User: The target is NAD kinase from Syntrophomonas wolfei subsp. wolfei: MKIILVNNRFKENTEKKAQEIAGQLSALNVEVIIDNGLDEPYAGTVDFIMVLGGDGTMLRAARRYGQRAIPVLGVNMGTVGFLSNIEINELAEYLPLILREEYSLEARMMLEVAVFQQQSLLTRVFCLNELLLRSNSPRMLSFALEISGQKLEPYRGDGLIVSTTTGSTAYSLSAGGPIADPQLDAFIVTPVASHIINKRPLVVSPEREISLHLLEEREAIIGIDGQIKMDFGAENRVLIKRAPHPLLMVNLKAKPFFTSIDRSLQRQ

The starting binder is an antibody Fv: VH: QVQLQQWGAGLLKPSETLSLTCAVYGGSFSYYYWSWIRQPPGKGLEWIGEIYHSGSTNYNPSLKSRVTISVETSKNQFSLKLSSVTAADTAVYYCAREGFLEWSPYGMDVWGRGTLVTVSS VL: DIEMTQSPDSLAVSLGERATINCRSSQSVLYSSNNKNYLAWYQQNPGQPPKLLIYWASTRESGVPDRFSGSGSGTDFTLTISSLQAEDVAVYYCQQYYSTPRTFGQGTKVEIK

Structure prediction before any mutation:
Amino acid sequence: MKIILVNNRFKENTEKKAQEIAGQLSALNVEVIIDNGLDEPYAGTVDFIMVLGGDGTMLRAARRYGQRAIPVLGVNMGTVGFLSNIEINELAEYLPLILREEYSLEARMMLEVAVFQQQSLLTRVFCLNELLLRSNSPRMLSFALEISGQKLEPYRGDGLIVSTTTGSTAYSLSAGGPIADPQLDAFIVTPVASHIINKRPLVVSPEREISLHLLEEREAIIGIDGQIKMDFGAENRVLIKRAPHPLLMVNLKAKPFFTSIDRSLQRQ
Amino acid sequence: QVQLQQWGAGLLKPSETLSLTCAVYGGSFSYYYWSWIRQPPGKGLEWIGEIYHSGSTNYNPSLKSRVTISVETSKNQFSLKLSSVTAADTAVYYCAREGFLEWSPYGMDVWGRGTLVTVSS
Amino acid sequence: DIEMTQSPDSLAVSLGERATINCRSSQSVLYSSNNKNYLAWYQQNPGQPPKLLIYWASTRESGVPDRFSGSGSGTDFTLTISSLQAEDVAVYYCQQYYSTPRTFGQGTKVEIK
Repeated sequence: MKIILVNNRFKENTEKKAQEIAGQLSALNVEVIIDNGLDEPYAGTVDFIMVLGGDGTMLRAARRYGQRAIPVLGVNMGTVGFLSNIEINELAEYLPLILREEYSLEARMMLEVAVFQQQSLLTRVFCLNELLLRSNSPRMLSFALEISGQKLEPYRGDGLIVSTTTGSTAYSLSAGGPIADPQLDAFIVTPVASHIINKRPLVVSPEREISLHLLEEREAIIGIDGQIKMDFGAENRVLIKRAPHPLLMVNLKAKPFFTSIDRSLQRQ
Repeated sequence: QVQLQQWGAGLLKPSETLSLTCAVYGGSFSYYYWSWIRQPPGKGLEWIGEIYHSGSTNYNPSLKSRVTISVETSKNQFSLKLSSVTAADTAVYYCAREGFLEWSPYGMDVWGRGTLVTVSS
Repeated sequence: DIEMTQSPDSLAVSLGERATINCRSSQSVLYSSNNKNYLAWYQQNPGQPPKLLIYWASTRESGVPDRFSGSGSGTDFTLTISSLQAEDVAVYYCQQYYSTPRTFGQGTKVEIK
């Protein structure tokens, strides 16, 4: 059995804990590959991915490995989040179940984001939460949104969020988007500080293709999961689709979504 | 190993339509751009256009009014039609795959052998 | 359109010596967000299709000998053959794939001196 162990190198206790867990797994004849975010993603075949840390570390793991249809377990290391399943102090209890593959999987839709220079593909990235288009200057953006070839009235404001249902509790929520059940597949399209009063959040079928481009020359950026930043200008276009594969999140311990929302909203 | 095999008529009269087909063997057709490139005898390379497996196309503006590239995904084939040919269209025509790695394109990594198309005067 | 200009048009180099080919683009082919230059080098032997040598300006394609190397960024690029061999006699093309239309340099013929 081969496992990728994903951690955040810049958090001292996660690096030390990752080495401890790797040692425990090696003693059980499990081959462990550590991904601390500094090297390229491991390219070889693996059976399981264990994420040590909060939602941010899970987002990076999803972008790197989510399209491989590999089970991904979130292990919380102290920061309360939406994407962890078990606590670090529970790992020894659940490790036998992990090794015997005695767990269920929850599918979470991902976005496929393709950035073009005019009609030339520059890159494709995947994300679990959202794509953000925003101004990179004091000036507002003027931009076009197309949904499956249907051109909406132009947008004007600070930007736009295209989110998964998993991402509905992230930046989309702060920008006024709805909370969505992460078991639903949908795009949530949320304007950021829209100057046009009738631009409301949209919930869109996951079968649609969403296209964005600027209508004026402005400095803008595309943000992915709040962690990747790409320059975006008047000659660029972005196409957003449902990714070919969902993230397969391991469920060892019941984590009721709706109870978690109430607790999180009270803390905000 | 991915291989490209191309065929079509090699001798045309002025005003006819050039028609070439390229078949893809030993690899995936999906998730690649497929290109046509030509080279007049003793001259350099000119990109004609490309097609994605979904049917989306990009054409060289210099040829756009006369060129059509299409796919037959069930056969792993793509084709070139160039209408209203003249002697200036005499060239070796290549099909090629645009390579894709680490979620980015990296140039044309697989080429067909080429087909000489001669347009008589 | 991004225009690609190679220099020289032809180059005669003694066996075992260094050959250097320059390529300039009229616009940058660097995508700053991923720090990749969308530039390739091809070798074309007589009667053969082009063969990919270098991609992303400096990465050798699988099976390409170590004597081939690429360098440069943005608009100025160089293909170097560190020790010319007899089989390296060919025409070499640079090509940008940053935008459409894809464009090639005019080619550089490399010969044995």

Where does it sit?

Expert: Mainly along the target's strands and loop from Gln117 to Arg124, reaching Met230 and Asp231. Antibody residues carry H: or L: for heavy or light chain, target residues have no prefix, and numbering is sequential along each chain. Every structure and binding outcome here is computed, not measured. Each step is compared with the parent sequence, the best so far, and only improvements carry forward.

User: L:Arg102 hydrogen-bonds to Ser120. Is L:Arg102Asn expected to increase affinity?

Expert: No; a decrease is expected. No reliable pose emerges, but asparagine may be too short to reach Ser120.

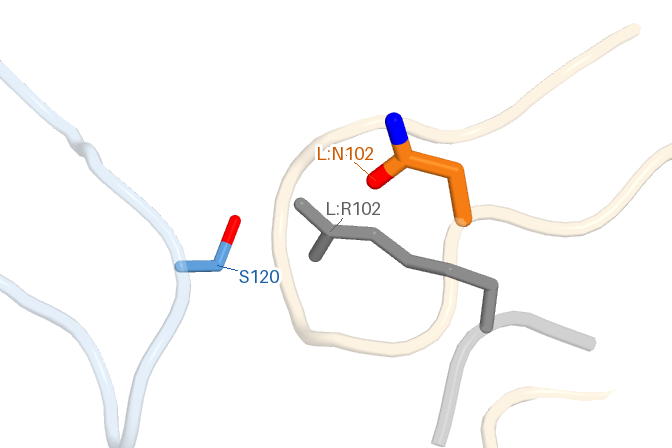
L:Arg102Asn beside Ser120, with the old side chain gray, the new one orange and target residues blue. Here and below, any dashes link polar atoms that lie close in one sampled model; some don't hold up in repeat predictions, and the text doesn't count them.

User: H:Tyr31 grazes Arg124. What does H:Tyr31Ser do to the interaction?

Expert: It tightens the predicted interaction and joins the parent sequence. Serine also just grazes Arg124, so the contacts leave the gain unexplained.

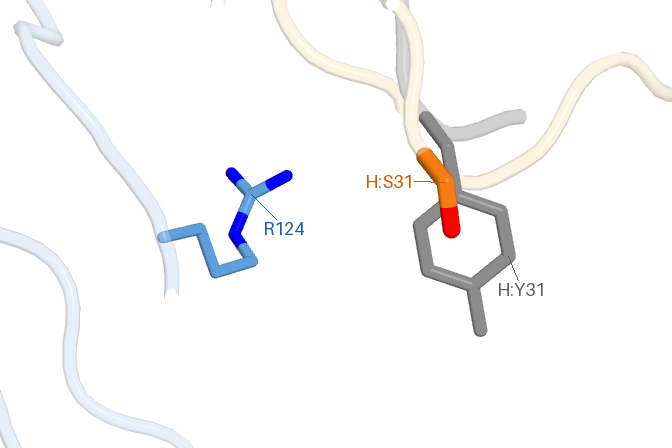
H:Tyr31Ser beside Arg124.

User: H:Ser31 brushes Arg124, and H:Glu102 lies near the like-charged Glu40. With H:Ser31Gly and H:Glu102Lys, would binding suffer?

Expert: Yes, predicted binding would suffer greatly. The glycine backbone hydrogen-bonds to Arg124 and lysine rests against Glu40, but H:Trp103 leaves Phe126 and L:Tyr98 loses its bond to Gln117. Reversing the charge yields no salt bridge.

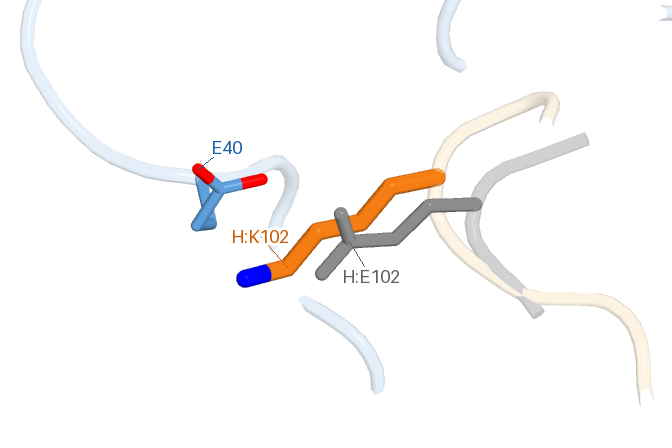
H:Glu102Lys beside Glu40.

User: H:Ser54 has no lasting contact. If H:Ser54Tyr and H:Ser31Gly were the only differences, would binding remain the same?

Expert: Yes, it is predicted to stay about the same, so neither is kept. Neither new residue engages the target steadily. Added packing on Gln119 may offset a lost bond from H:Trp103 to Thr123.

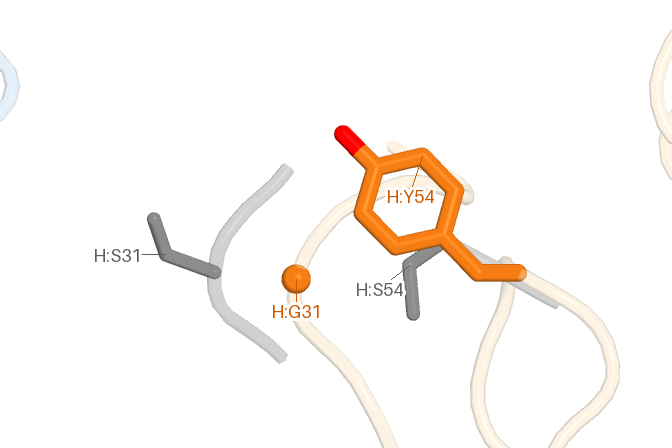
H:Ser31Gly and H:Ser54Tyr, with no target residue near enough to draw.

User: H:Glu50 has no stable contact, and H:Asn58 skims Gln119. Should H:Glu50Tyr, H:Asn58Tyr and H:Ser31Gly together increase affinity?

Expert: No; a large decrease is expected, and the antibody cannot be placed confidently. Two new rings might crowd the Gln119 loop, though no single mutation can be blamed.

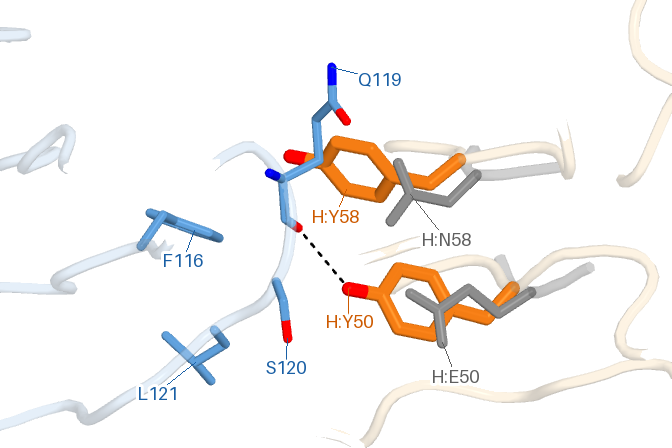
H:Asn58Tyr and H:Glu50Tyr with Phe116, Gln119, Ser120 and Leu121.

User: Back beside Arg124 and Glu40, what do H:Ser31Gly and H:Glu102Thr do?

Expert: Nothing notable; the modelled interaction holds, and the parent sequence stays. Glycine bonds to Arg124, threonine brushes Glu40, and H:Trp103 leaves Phe126. This design differs from the lysine version only at H:102, which implicates lysine in that loss.

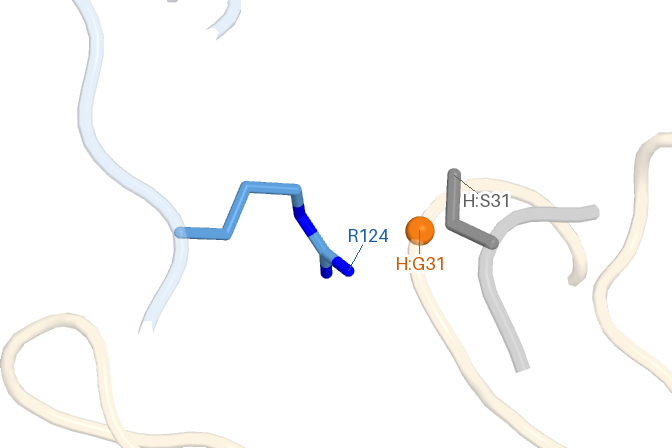
H:Ser31Gly beside Arg124.

User: If H:Ser31Glu replaced the serine that grazes Arg124, would binding suffer?

Expert: No, predicted binding would actually improve, and the mutation is kept. Glutamate still hardly touches Arg124. Longer-range attraction between their opposite charges is plausible, but no salt bridge appears.

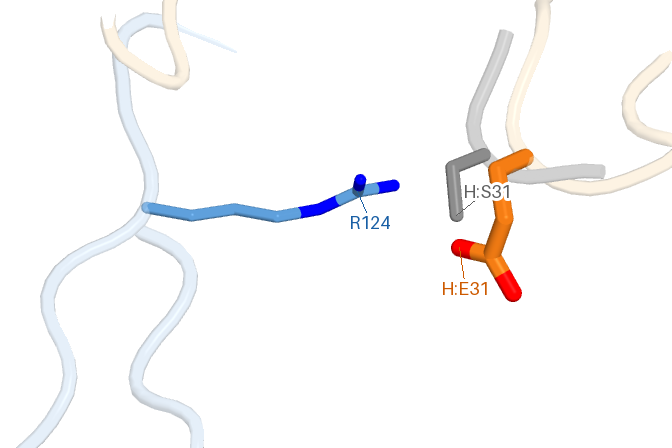
H:Ser31Glu beside Arg124.

User: H:Glu31 skims Arg124, while H:Ser56 has no steady partner. With H:Glu31Gly and H:Ser56Ile, would binding remain the same?

Expert: No, it is expected to decrease. Neither new residue holds a contact; L:Thr100 gains a hydrogen bond to Gln119, while L:Tyr98 loses its bond to Gln117. Giving up the glutamate may contribute, but the mutations are not separated.

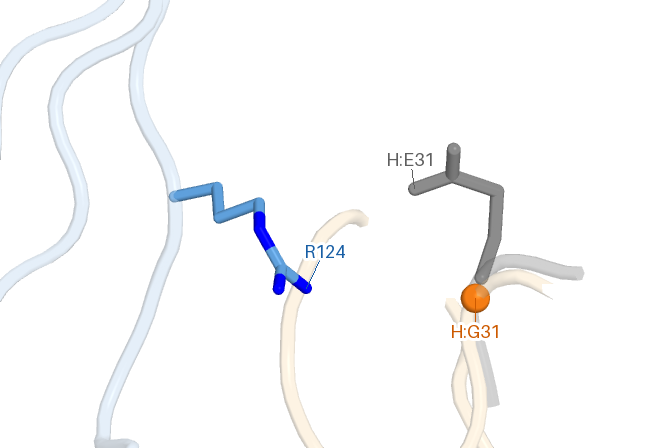
H:Glu31Gly beside Arg124.

User: Take H:Glu31Gly by Arg124, H:Glu50Tyr at an unengaged position, and L:Arg102Tyr, replacing Ser120's partner. Is affinity expected to rise?

Expert: No; a steep fall is expected. With no trustworthy pose, loss of the arginine's hydrogen bond is only a possible cause.

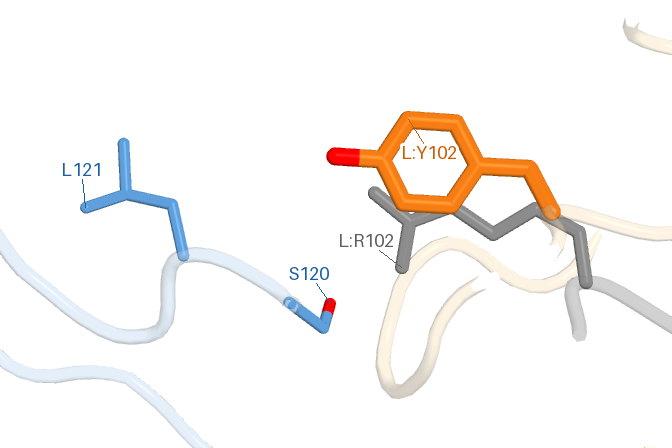
L:Arg102Tyr with Ser120 and Leu121.

User: Say what H:Glu31Thr alone does, at that light contact with Arg124.

Expert: It greatly loosens the predicted interaction, leaving no dependable pose. Lost charge seems insufficient as a reason, since serine is tolerated. Threonine's branching next to the backbone may suit this loop poorly.

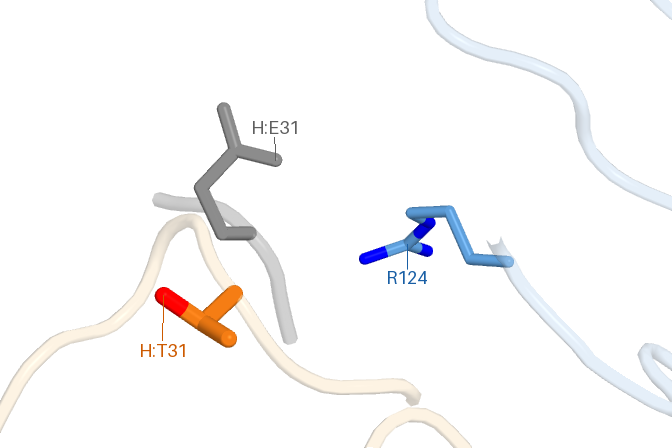
H:Glu31Thr beside Arg124.

User: Would binding suffer with H:Glu31Gly by Arg124, plus H:Ser54Arg at a serine without steady contacts?

Expert: Yes, severely, according to the prediction, and the pose is uncertain. Arginine might be repelled by nearby Lys241, unlike the neutral tyrosine tolerated earlier, but its effect is not isolated.

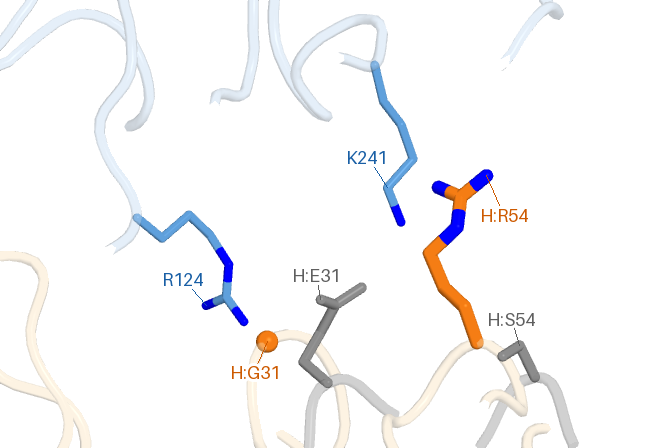
H:Glu31Gly and H:Ser54Arg with Arg124 and Lys241.

User: H:Glu31 still brushes Arg124, H:Glu50 is unengaged, and L:Arg102 bonds to Ser120. With H:Glu31Gly, H:Glu50Tyr and L:Arg102Trp, would binding remain the same?

Expert: No, it is predicted to increase, and all three enter the parent sequence. The pose shifts. The glycine backbone bonds to Arg124, tyrosine lightly touches Gln119 and Leu121, and tryptophan grazes Leu121. H:Tyr52 moves its hydrogen bond from Arg124 to Glu112, H:Ser30 meets Pro244, and H:Trp103 releases Arg124.

Only tryptophan distinguishes this from the L:Arg102Tyr combination, so it matters in this setting. Given its faint contact, it probably acts by changing how the antibody sits.

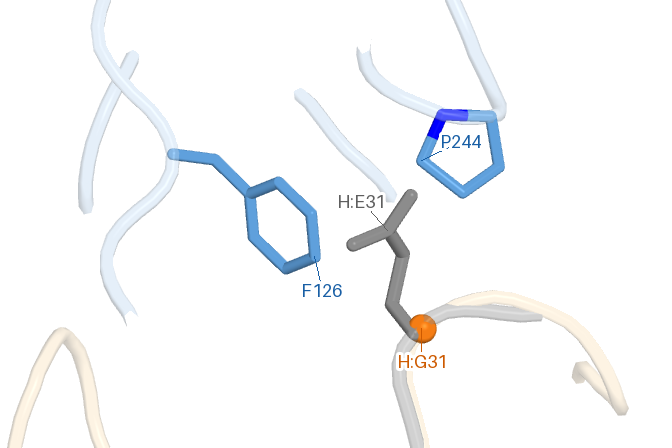
H:Glu31Gly with Phe126 and Pro244, the earlier binder overlaid on the new pose.

User: H:Pro105 skims Leu122 and Thr123, and both new aromatics brush Leu121. Should H:Pro105Leu with the reversions H:Tyr50Glu and L:Trp102Arg increase affinity?

Expert: No; a decrease is expected. Leucine grazes Leu121 and Leu122, and the restored residues find no steady partners. Hydrogen bonds from H:Asn58 to Gln119 and L:Thr100 to Ser120 disappear, suggesting a poorer fit there.

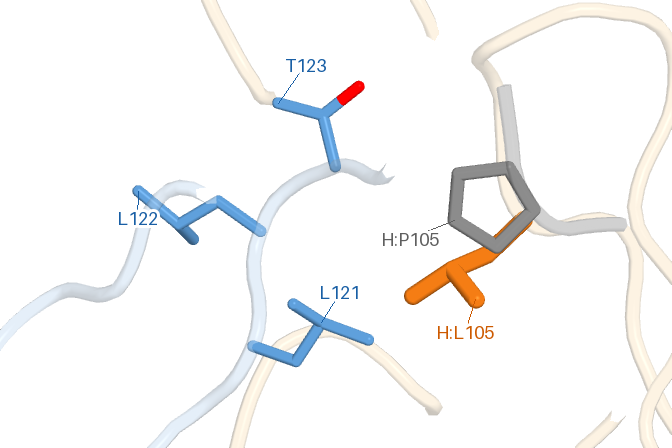
H:Pro105Leu with Leu121, Leu122 and Thr123.

User: In the current pose, H:Glu102 lies against Arg63 and Arg64 and forms salt bridges with them. What does H:Glu102His do?

Expert: It loosens the modelled interaction. Histidine keeps only the packing against Arg64, probably because a mostly neutral ring cannot pair with these positively charged helix residues as a carboxylate does.

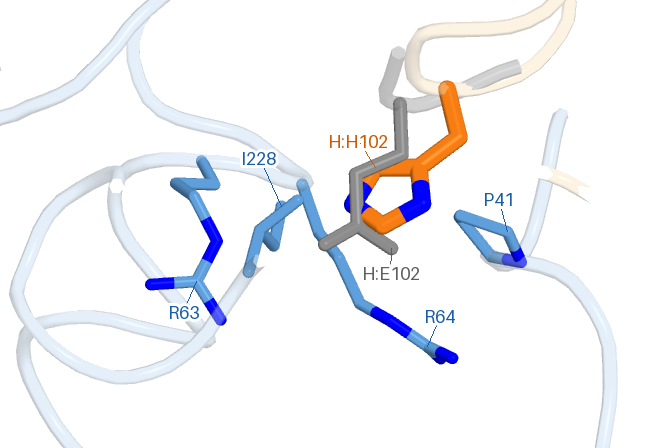
H:Glu102His with Pro41, Arg63, Arg64 and Ile228.

User: H:Ser54 now hydrogen-bonds to Lys241. If H:Ser54Asp were made, would binding suffer?

Expert: No, predicted binding would improve slightly, and aspartate is kept. The hydrogen bond becomes a salt bridge, and H:His53 settles against Pro244. Matching the lysine's charge likely strengthens an existing contact.

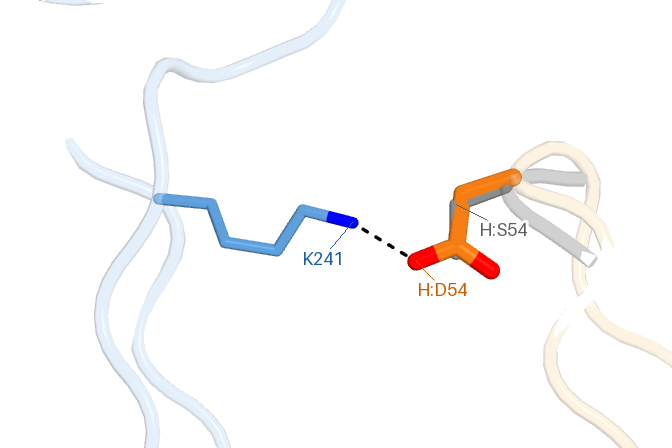
H:Ser54Asp beside Lys241.

User: H:Asp54 pairs with Lys241, and L:Thr100 nestles against Ser120, bonding through backbone and side chain. With H:Asp54Glu and L:Thr100Leu, would binding remain the same?

Expert: No, computed binding would decrease. Glutamate preserves the salt bridge, and leucine keeps the packing and backbone bond but has no hydroxyl for Ser120. H:Asn58 also loses its Gln119 bond, and H:Glu102 its packing on Arg63. The missing hydroxyl is a plausible cause, though either mutation could contribute.

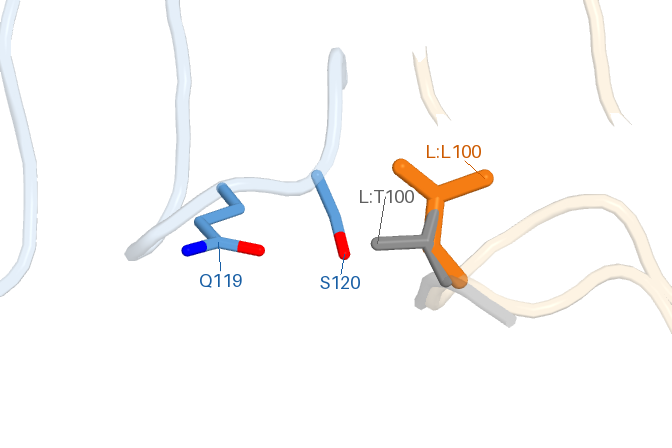
L:Thr100Leu with Gln119 and Ser120.

User: Is H:Glu102Gln, at the residue bridging Arg63 and Arg64, expected to increase affinity?

Expert: No; a large decrease is expected. Glutamine hydrogen-bonds to Glu40 instead, the pose shifts, and H:Ser30 and H:His53 leave Pro244. Since glutamine is nearly glutamate's size, the charge appears to be what anchors this pose.

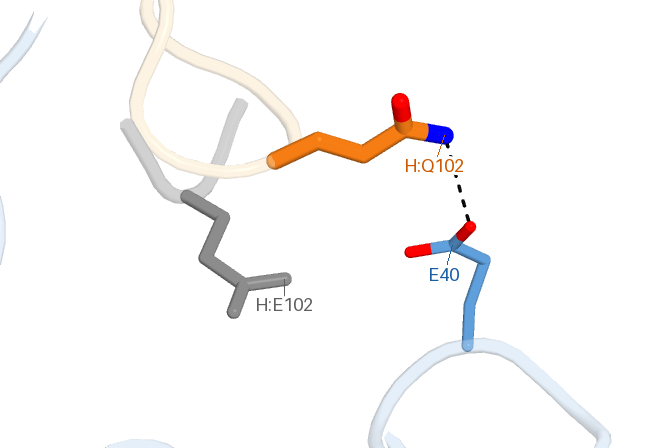
H:Glu102Gln beside Glu40, the earlier binder overlaid on the new pose.

User: H:Ser104 has no persistent contact, while L:Thr100 holds Ser120. What do H:Ser104Thr and L:Thr100Leu do?

Expert: They sharply loosen the predicted interaction. H:Thr104 remains unengaged, leucine again lacks the side-chain bond to Ser120, and H:Asn58 loses its Gln119 bond. H:Glu102 gives up Arg63 and approaches the like-charged Glu40. Threonine may disturb that heavy-chain loop, but it is not tested alone.

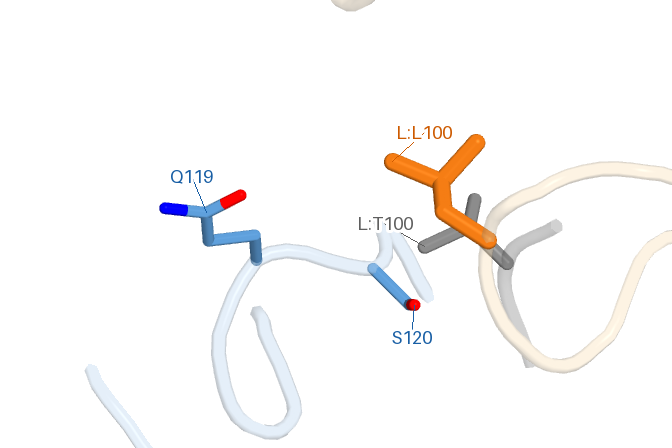
L:Thr100Leu with Gln119 and Ser120.

User: Which design is best overall?

Expert: The one carrying H:Tyr31Gly, H:Glu50Tyr, H:Ser54Asp and L:Arg102Trp. It has a confidently modelled interface and is predicted to bind far better than the start: VH: QVQLQQWGAGLLKPSETLSLTCAVYGGSFSGYYWSWIRQPPGKGLEWIGYIYHDGSTNYNPSLKSRVTISVETSKNQFSLKLSSVTAADTAVYYCAREGFLEWSPYGMDVWGRGTLVTVSS VL: DIEMTQSPDSLAVSLGERATINCRSSQSVLYSSNNKNYLAWYQQNPGQPPKLLIYWASTRESGVPDRFSGSGSGTDFTLTISSLQAEDVAVYYCQQYYSTPWTFGQGTKVEIK

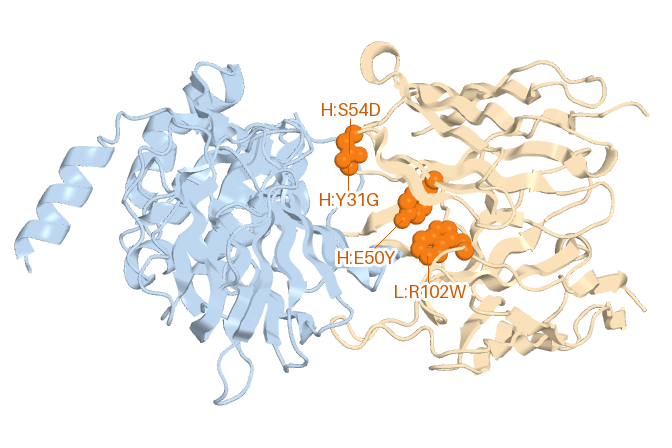
The whole final complex, with the target pale blue, the binder pale orange and side chains that differ from the start as orange spheres.

User: What does this target want from a binder?

Expert: In the final pose, the predictions favor acidic side chains facing its basic ones: above all glutamate at H:102 for Arg63 and Arg64, and more modestly aspartate at H:54 for Lys241. Aromatics cover the strands, with H:Trp103 on Thr123, Val125, Ile228 and Met230, H:Phe100 on Arg124, H:Tyr33 on Leu121, and L:Tyr31, L:Tyr38 and L:Tyr98 on Leu122, though no step varies these. Gln119 and Ser120 appear to prefer small hydrogen-bonding partners, H:Asn58 and L:Thr100. H:Gly31, H:Tyr50 and L:Trp102 are favored as a set.

The predictions disfavor removing the H:102 charge once it pairs with the arginines, threonine at H:31, and asparagine or tyrosine at L:102 in the settings tried. They also disfavor both combinations that replace L:Thr100 with leucine.